Interviewer: The chemical problem here is a mixed surface. A binder has to cover greasy, aromatic side chains on strands, satisfy exposed backbone near the chain's end, and cope with acidic and basic residues around them. The target is the sulfur carrier protein CysO from Blastopirellula, and the binder is a small helical protein.

Target sequence: MLAIEVTSHLRRLVTLPESIEVNAATVAAALDQLEQLAPRIDSYLRHEDGSLRQHVNLFLDEQFVRDRKTLSDSTDGVSRLFIMQALSGG
Starting binder: DKEIVDFIKSYTKKEMRFLKRPVRKNLTKEQWERIKNMSKEDLLEFLRLKKEGASNEELQEKFGLKSPREVEKASVAIVVVYASILTGFPLNNQ

Predicted starting complex, target first:
């Protein structure tokens, strides 16, 4: 299970469970699962083509996600996906 | 610039603690020191340009960074440093 944490800015935009855990093998799959739990959150995170928005940063534990275009990074051995909106807009 | 300042000030201490770790782990000591020594005005200018849609390539050139990947890491570090300046959150643990 992968724990998902989001910054307070995003929690103000959508209704989210207090605790968020998903079963996903890649970052893209994790965000797909997150959308099912919190409809419309993905529009704040990804462009229509699935790539990550410029002002959004993702971390697998303490590592920056490397593939911002397809989000193919593996979640194997990862405890937490941290989702940050660095600036408004974008 | 008030919109940027207000957004950055709203980061919680918990969020700041989380962000310090990937920043420290993913930047060299030299890169981190360079960003910590940026003026408040340069930090804001970086963030303003990024909010206005400047590309990583444009930011790389203007701020003398080595690659677009370094701009991505620098962006997060700049948020952390600017937030520290605005809120008094300490960056030094030693």
């Amino acid at each position: 299970m992968l724990a998902i944490e989001v910054t307070s800015h995003l929690r103000r935009l959508v209704t989210l469970p207090e605790s968020i855990e998903v079963n996903a093998a890649t970052v893209a799959a994790a965000l797909d699962q997150l959308e099912q739990l919190a409809p419309r959150i993905d529009s704040y995170l990804r462009h229509e083509d699935g790539s990550l928005r410029q002002h959004v940063n993702l971390f697998l534990d303490e590592q920056f996600v490397r593939d911002r275009k397809t989000l193919s990074d593996s979640t194997d051995g990862v405890s937490r996906l941290f989702i940050m909106q660095a600036l408004s807009g974008g | 610039d008030k919109e940027i300042v207000d957004f950055i000030k709203s980061y919680t201490k918990k969020e700041m603690r989380f962000l310090k770790r990937p920043v420290r782990k993913n930047l060299t000591k030299e890169q981190w020191e360079r960003i910590k020594n940026m003026s408040k005005e340069d930090l804001l200018e970086f963030l303003r340009l990024k909010k206005e849609g400047a590309s990583n390539e444009e930011l790389q050139e203007k701020f003398g960074l080595k690659s677009p990947r370094e701009v991505e890491k620098a962006s997060v570090a700049i948020v952390v440093v600017y937030a520290s300046i605005l809120t008094g959150f300490p960056l030094n643990n030693q």

Designer: One caution first: both the structures and the verdicts on binding come from computation, with interfaces scored on predicted models, not from experiments. Whether any candidate really binds is unknown. The starting design is our first incumbent.

Interviewer: Binder Tyr11 sits in a loop. Would Tyr11 to His leave the binder binding the target any differently from the incumbent?

Designer: Yes, more weakly, by prediction, so the incumbent stays. Tyr11 packs on target His9 and its side chain hydrogen-bonds to the backbone of Gln85 and Ala86. His11 packs on Thr7 and His9 but loses those hydrogen bonds, which may be the cost.

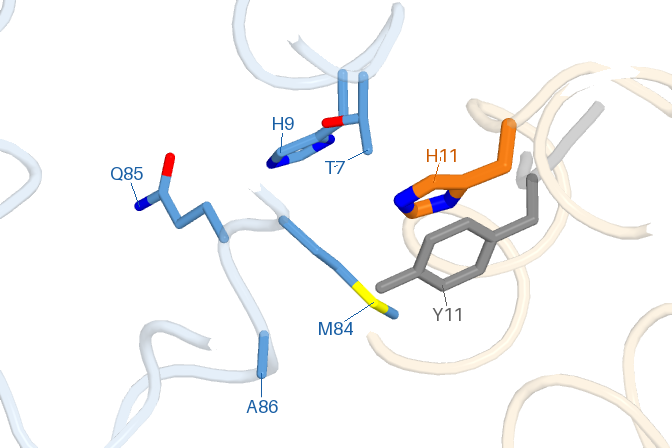
Tyr11 to His, with the old side chain gray, the new one orange, and target residues Thr7, His9, Met84, Gln85 and Ala86 blue. The close-ups each come from a single predicted structure, whose polar contacts are dashed; only those that persist from model to model count as bonds in the text.

Interviewer: Now Val76, on the binder's last helix. Is the Val76 to Thr candidate a stronger binder than the incumbent?

Designer: No, it is predicted to be far weaker, and the incumbent stays. Val76 packs on target Asn57, Phe59, Phe64 and Met84. With Thr76, the model can't place the binder reliably, so there are no new contacts to read. A likely reason is that threonine brings a polar hydroxyl to a largely greasy patch.

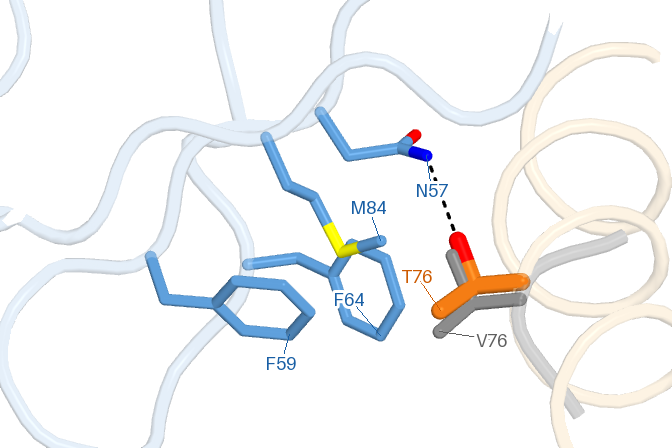
Val76 to Thr, shown with target residues Asn57, Phe59, Phe64 and Met84.

Interviewer: Back to the loop. Would Tyr11 to Phe hurt how this binder sticks to the target?

Designer: Yes, it's predicted to hurt badly; the incumbent stays. Phenylalanine keeps the ring but has no hydroxyl, so its side chain can't make tyrosine's hydrogen bonds to the backbone of Gln85 and Ala86. That probably matters, though again the model offers no dependable placement to check.

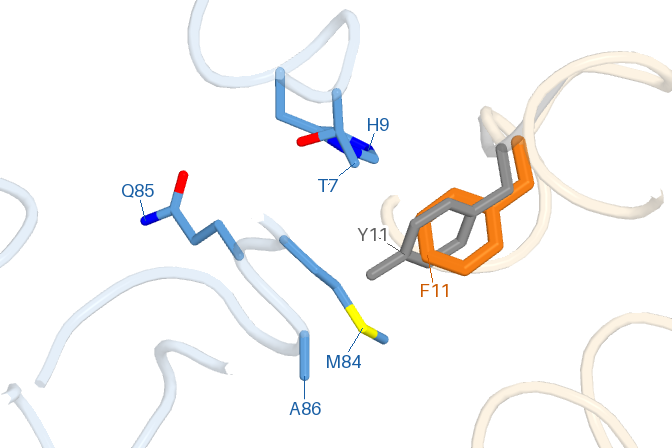
Tyr11 to Phe, laid onto the earlier design's pose, near target residues Thr7, His9, Met84, Gln85 and Ala86.

Interviewer: I need a binder at least as good as the incumbent. Does Lys50 to Met, on the fourth helix, clear that bar?

Designer: Yes, and it's predicted to surpass it, so this candidate becomes the incumbent. Lys50 packs on target Leu87, whereas Met50 packs on His55. Elsewhere, binder Lys14 and Glu15 gain salt bridges to target Glu18 and Arg11, while Glu3 and Phe7 lose contacts with Ser88. An uncharged, flexible side chain may simply suit this spot better.

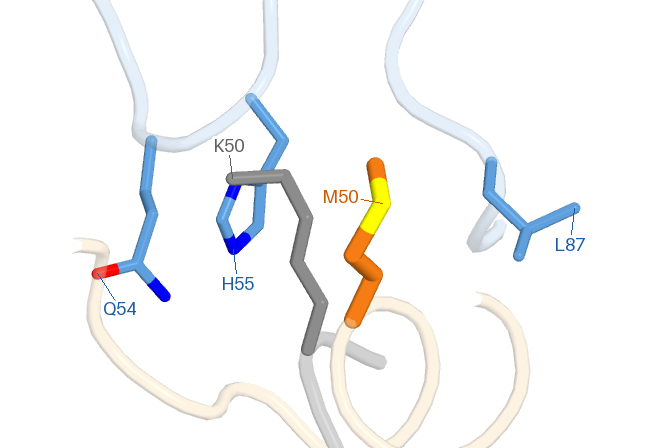
Lys50 to Met, shown with target residues Gln54, His55 and Leu87.

Interviewer: Next door is Lys51. Would Lys51 to Glu leave the binder binding the target any differently from the incumbent?

Designer: No, essentially no differently, the model expects, and the incumbent is kept. Lys51 packs on target Leu87; Glu51 makes only slight contact with His55, Leu87 and Ser88. Binder Glu15 also loses its salt bridge to Arg11, while Phe7 and Ser10 gain hydrogen bonds to His9. Those shifts may offset one another.

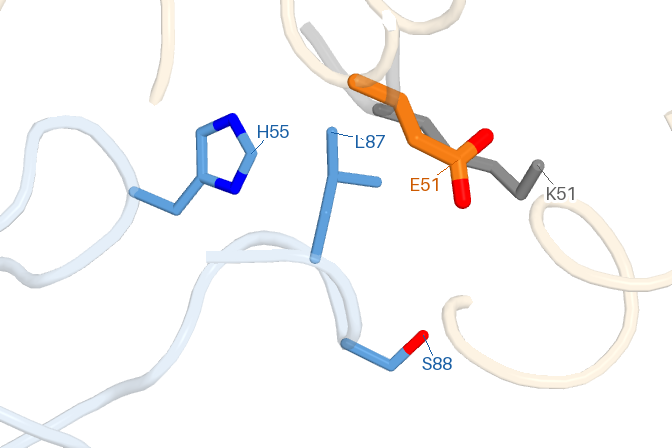
Lys51 to Glu, shown with target residues His55, Leu87 and Ser88.

Interviewer: Same position, keeping the positive charge. Is the Lys51 to Arg candidate a stronger binder than the incumbent?

Designer: No, the prediction calls it equivalent, and the incumbent holds. Arg51 packs on target Leu87 just as Lys51 does. Since glutamate is also tolerated here, the charge at this position seems to matter little.

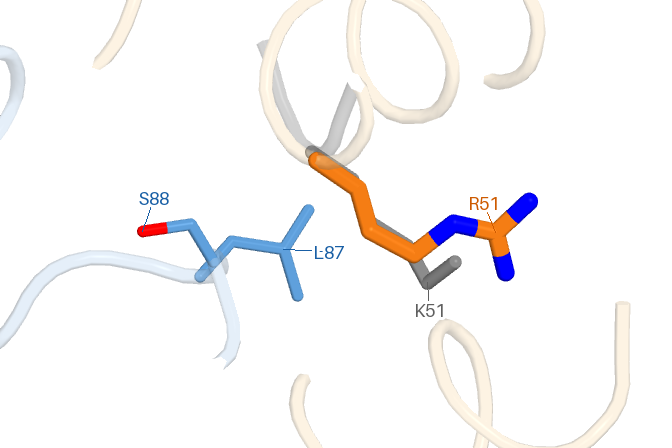
Lys51 to Arg, shown with target residues Leu87 and Ser88.

Interviewer: Arg69 is on the last helix. Would Arg69 to Asp hurt how this binder sticks to the target?

Designer: No, likely no real effect, by prediction; the incumbent stays. Arg69 hydrogen-bonds to the backbone of target Val65 and packs on Arg66, a residue of like charge. Asp69 has no lasting contact. Relief from that repulsion may balance what is lost.

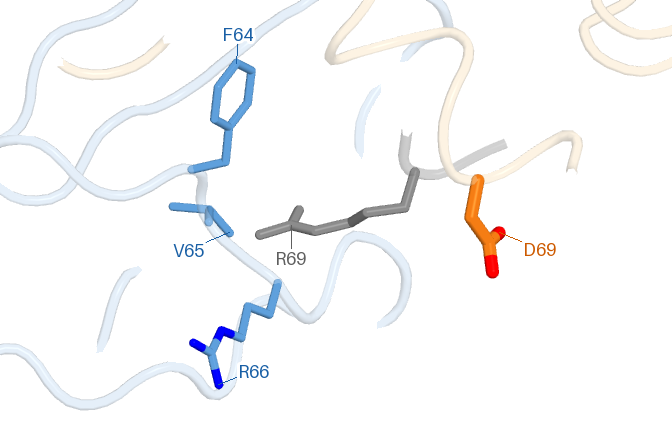
Arg69 to Asp, shown with target residues Phe64, Val65 and Arg66.

Interviewer: I still need a binder at least as good as the incumbent. Does Leu47 to Lys, on the fourth helix, clear that bar?

Designer: No, it falls far short in the prediction, and the incumbent stays. Leu47 packs on target Leu87, which Lys47 scarcely meets. Putting a charge where one greasy side chain met another is the probable problem. Binder Phe46 picks up packing on Leu87, but that evidently doesn't compensate.

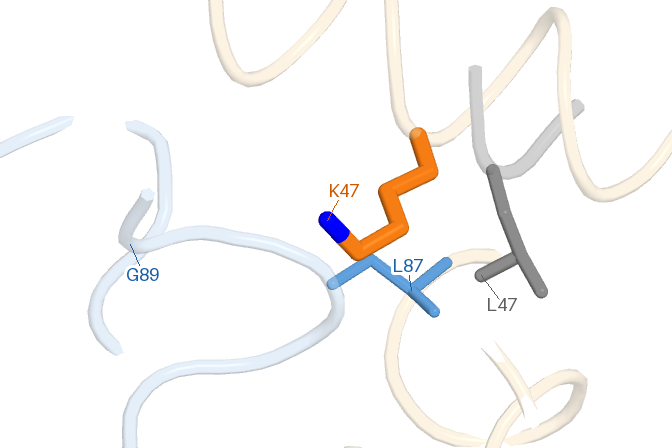
Leu47 to Lys, shown with target residues Leu87 and Gly89.

Interviewer: Now a pair on the first helix. Would Ile4 to Arg together with Phe7 to Met leave the binder binding the target any differently from the incumbent?

Designer: Yes, more weakly, the model predicts, so the incumbent stays. Residue 4 has only marginal contact with target Leu87 before and after. Met7 keeps Phe7's packing on His9, Ala86 and Leu87 and adds Gln85. The direct contacts therefore don't explain the drop, and the pair can't tell us which substitution is responsible.

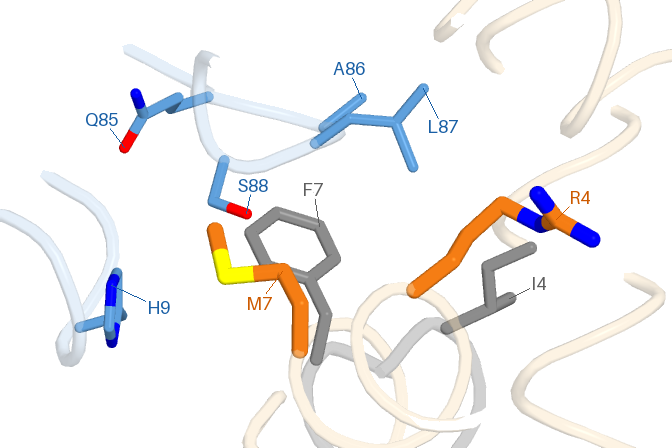
Ile4 to Arg with Phe7 to Met, shown with target residues His9, Gln85, Ala86, Leu87 and Ser88.

Interviewer: Glu72 is on the last helix. Is the Glu72 to Ala candidate a stronger binder than the incumbent?

Designer: No, it's predicted to be equivalent, and the incumbent remains. Glu72 packs on target Arg68 and forms a salt bridge with it; Ala72 barely reaches Asn57, Phe64 and Arg68. That salt bridge apparently adds little, perhaps because it is exposed to water.

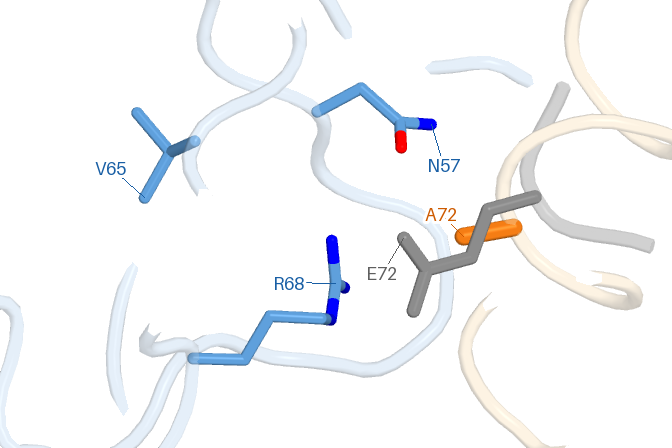
Glu72 to Ala, shown with target residues Asn57, Val65 and Arg68.

Interviewer: The loop tyrosine once more. Would Tyr11 to Lys hurt how this binder sticks to the target?

Designer: Yes, severely, by prediction, and the incumbent stays. In the incumbent, Tyr11 packs on target Thr7 and Met84. Lysine has no aromatic ring and carries a charge, a poor match for Met84. The model finds no trustworthy placement, so that remains an inference.

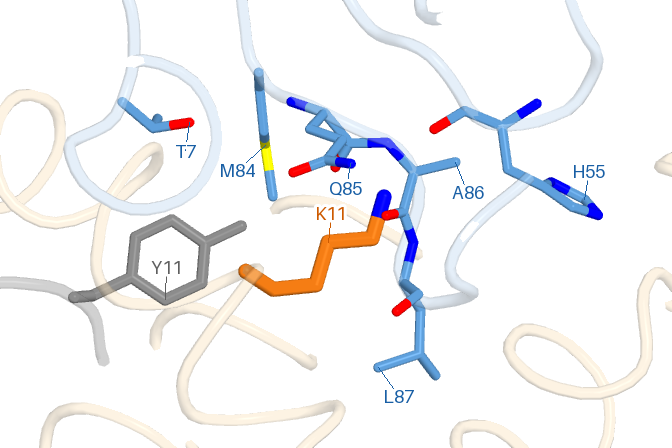
Tyr11 to Lys, laid onto the earlier design's pose, near target residues Thr7, His55, Met84, Gln85, Ala86 and Leu87.

Interviewer: Leu59 is on the fifth helix, at the edge. Does Leu59 to Tyr clear the bar of being at least as good as the incumbent?

Designer: Yes, it matches it in the prediction, without displacing it. Leu59 hardly meets target His55, while Tyr59 packs on it and hydrogen-bonds to it. The added contact brings no visible gain, and the contacts don't show why.

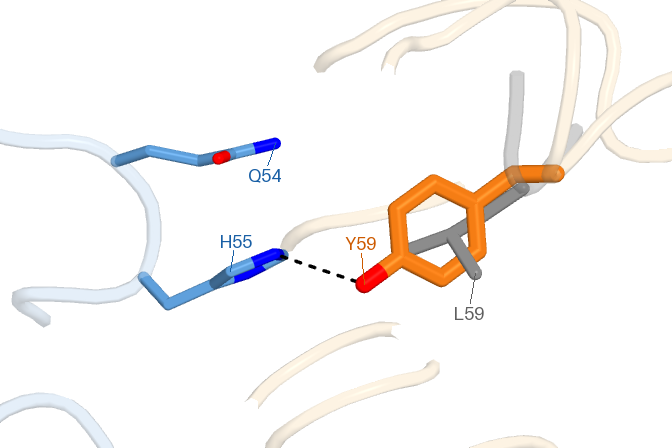
Leu59 to Tyr, shown with target residues Gln54 and His55.

Interviewer: Another pair, on the first and second helices. Would Phe7 to His together with Pro22 to Ile leave the binder binding the target any differently from the incumbent?

Designer: Yes, more strongly, the model predicts, and this pair becomes the incumbent. His7 still packs on target His9, Ala86 and Leu87, and its side chain now hydrogen-bonds to the backbone of Gln85, Ala86 and Ser88. Ile22 keeps Pro22's packing on Phe59 and Glu62 and adds Phe64. Either could be helping; the pair doesn't separate them.

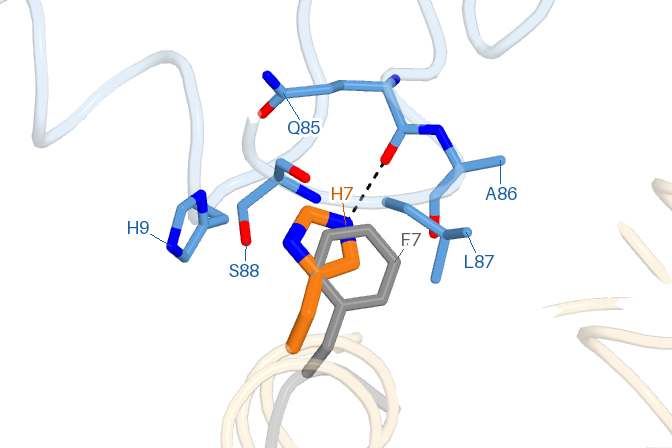
The Phe7 to His part of the pair, shown with target residues His9, Gln85, Ala86, Leu87 and Ser88.

Interviewer: Is the Val76 to Phe candidate a stronger binder than the incumbent?

Designer: No, weaker, according to the prediction; the incumbent stays. Val76 packs on target Phe64 and Met84, and Phe76 adds Phe59. However, binder His7, Tyr11 and Phe18 each lose some packing, so the larger ring may be crowding the fit.

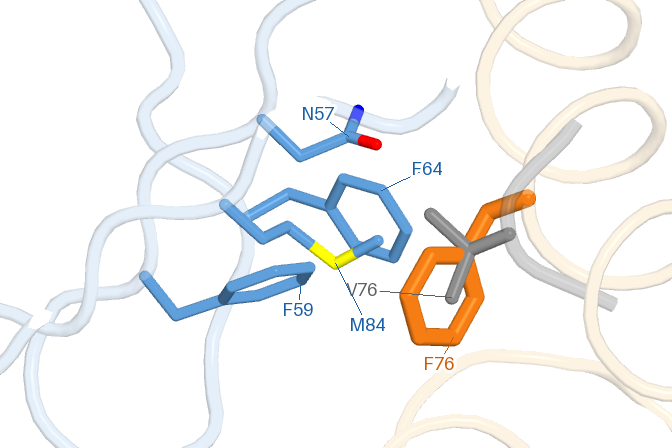
Val76 to Phe, shown with target residues Asn57, Phe59, Phe64 and Met84.

Interviewer: Would Ile22 to Ala hurt how this binder sticks to the target?

Designer: No, it should help, actually, by prediction, and it becomes the incumbent. Ile22 packs on target Phe59, Glu62 and Phe64; Ala22 keeps only Phe59. Meanwhile, binder Phe18 gains packing on Glu62 and Glu15 on Phe82. The smaller side chain may let its neighbours settle closer.

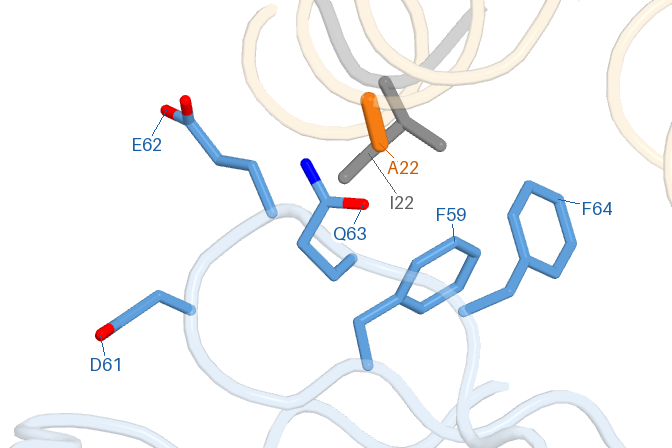
Ile22 to Ala, shown with target residues Phe59, Asp61, Glu62, Gln63 and Phe64.

Interviewer: And Arg21, also on the second helix? Does Arg21 to Lys give me a binder at least as good as the incumbent?

Designer: Yes, the prediction has it matching the incumbent, which stays in place. Arg21 packs on target Glu62 and forms a salt bridge with it, and Lys21 does the same. Keeping the positive charge probably explains the tie.

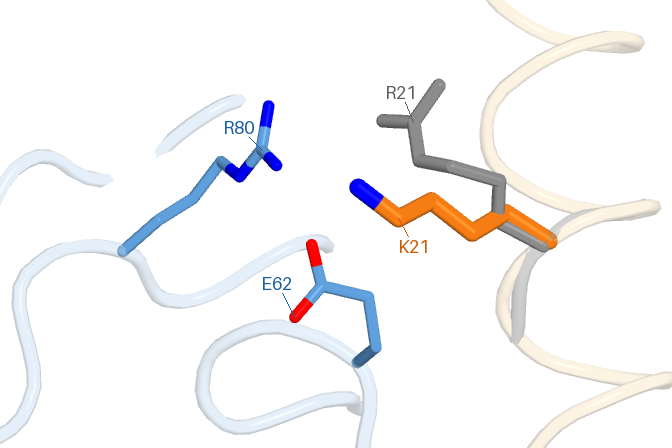
Arg21 to Lys, shown with target residues Glu62 and Arg80.

Interviewer: So which design finishes as the overall best?

Designer: The one carrying Lys50 to Met, Phe7 to His and Pro22 to Ala. It is predicted to bind far better than the start, and the model is confident of its interface.

Final binder: DKEIVDHIKSYTKKEMRFLKRAVRKNLTKEQWERIKNMSKEDLLEFLRLMKEGASNEELQEKFGLKSPREVEKASVAIVVVYASILTGFPLNNQ

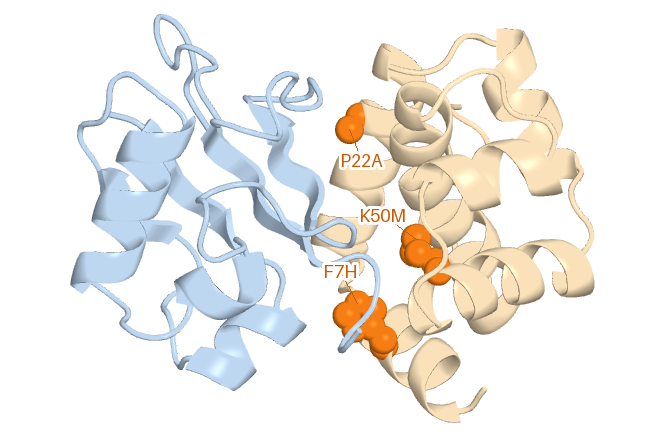
The whole final complex, with the target pale blue, the binder pale orange, and the side chains that differ from the start as orange spheres.

Interviewer: What, then, does this target want from a binder?

Designer: The predictions favor tyrosine at binder position 11, where histidine, phenylalanine and lysine all lose out: it offers a ring beside target Thr7 and Met84 and a hydroxyl for nearby backbone. Position 76 favors a compact, greasy valine against Phe64 and Met84; avoid threonine's polarity and phenylalanine's bulk. Leu47 should stay greasy against Leu87, and methionine beats lysine at position 50.

At position 22, alanine beats isoleucine, though it was never compared directly with proline. His7 looks promising for the backbone near the target's end, but it arrived with another substitution, so its share is unproven. Near Glu62, a positive charge at position 21 suits, as either arginine or lysine. Phe18 and Leu19 cover the strand aromatics in the model, but remain untested.

Positions 51, 59, 69 and 72 tolerate the changes tried, so they are expected to offer freedom more than strength. The broader lesson is to protect the greasy core and the backbone hydrogen bonds before adding contacts at the rim.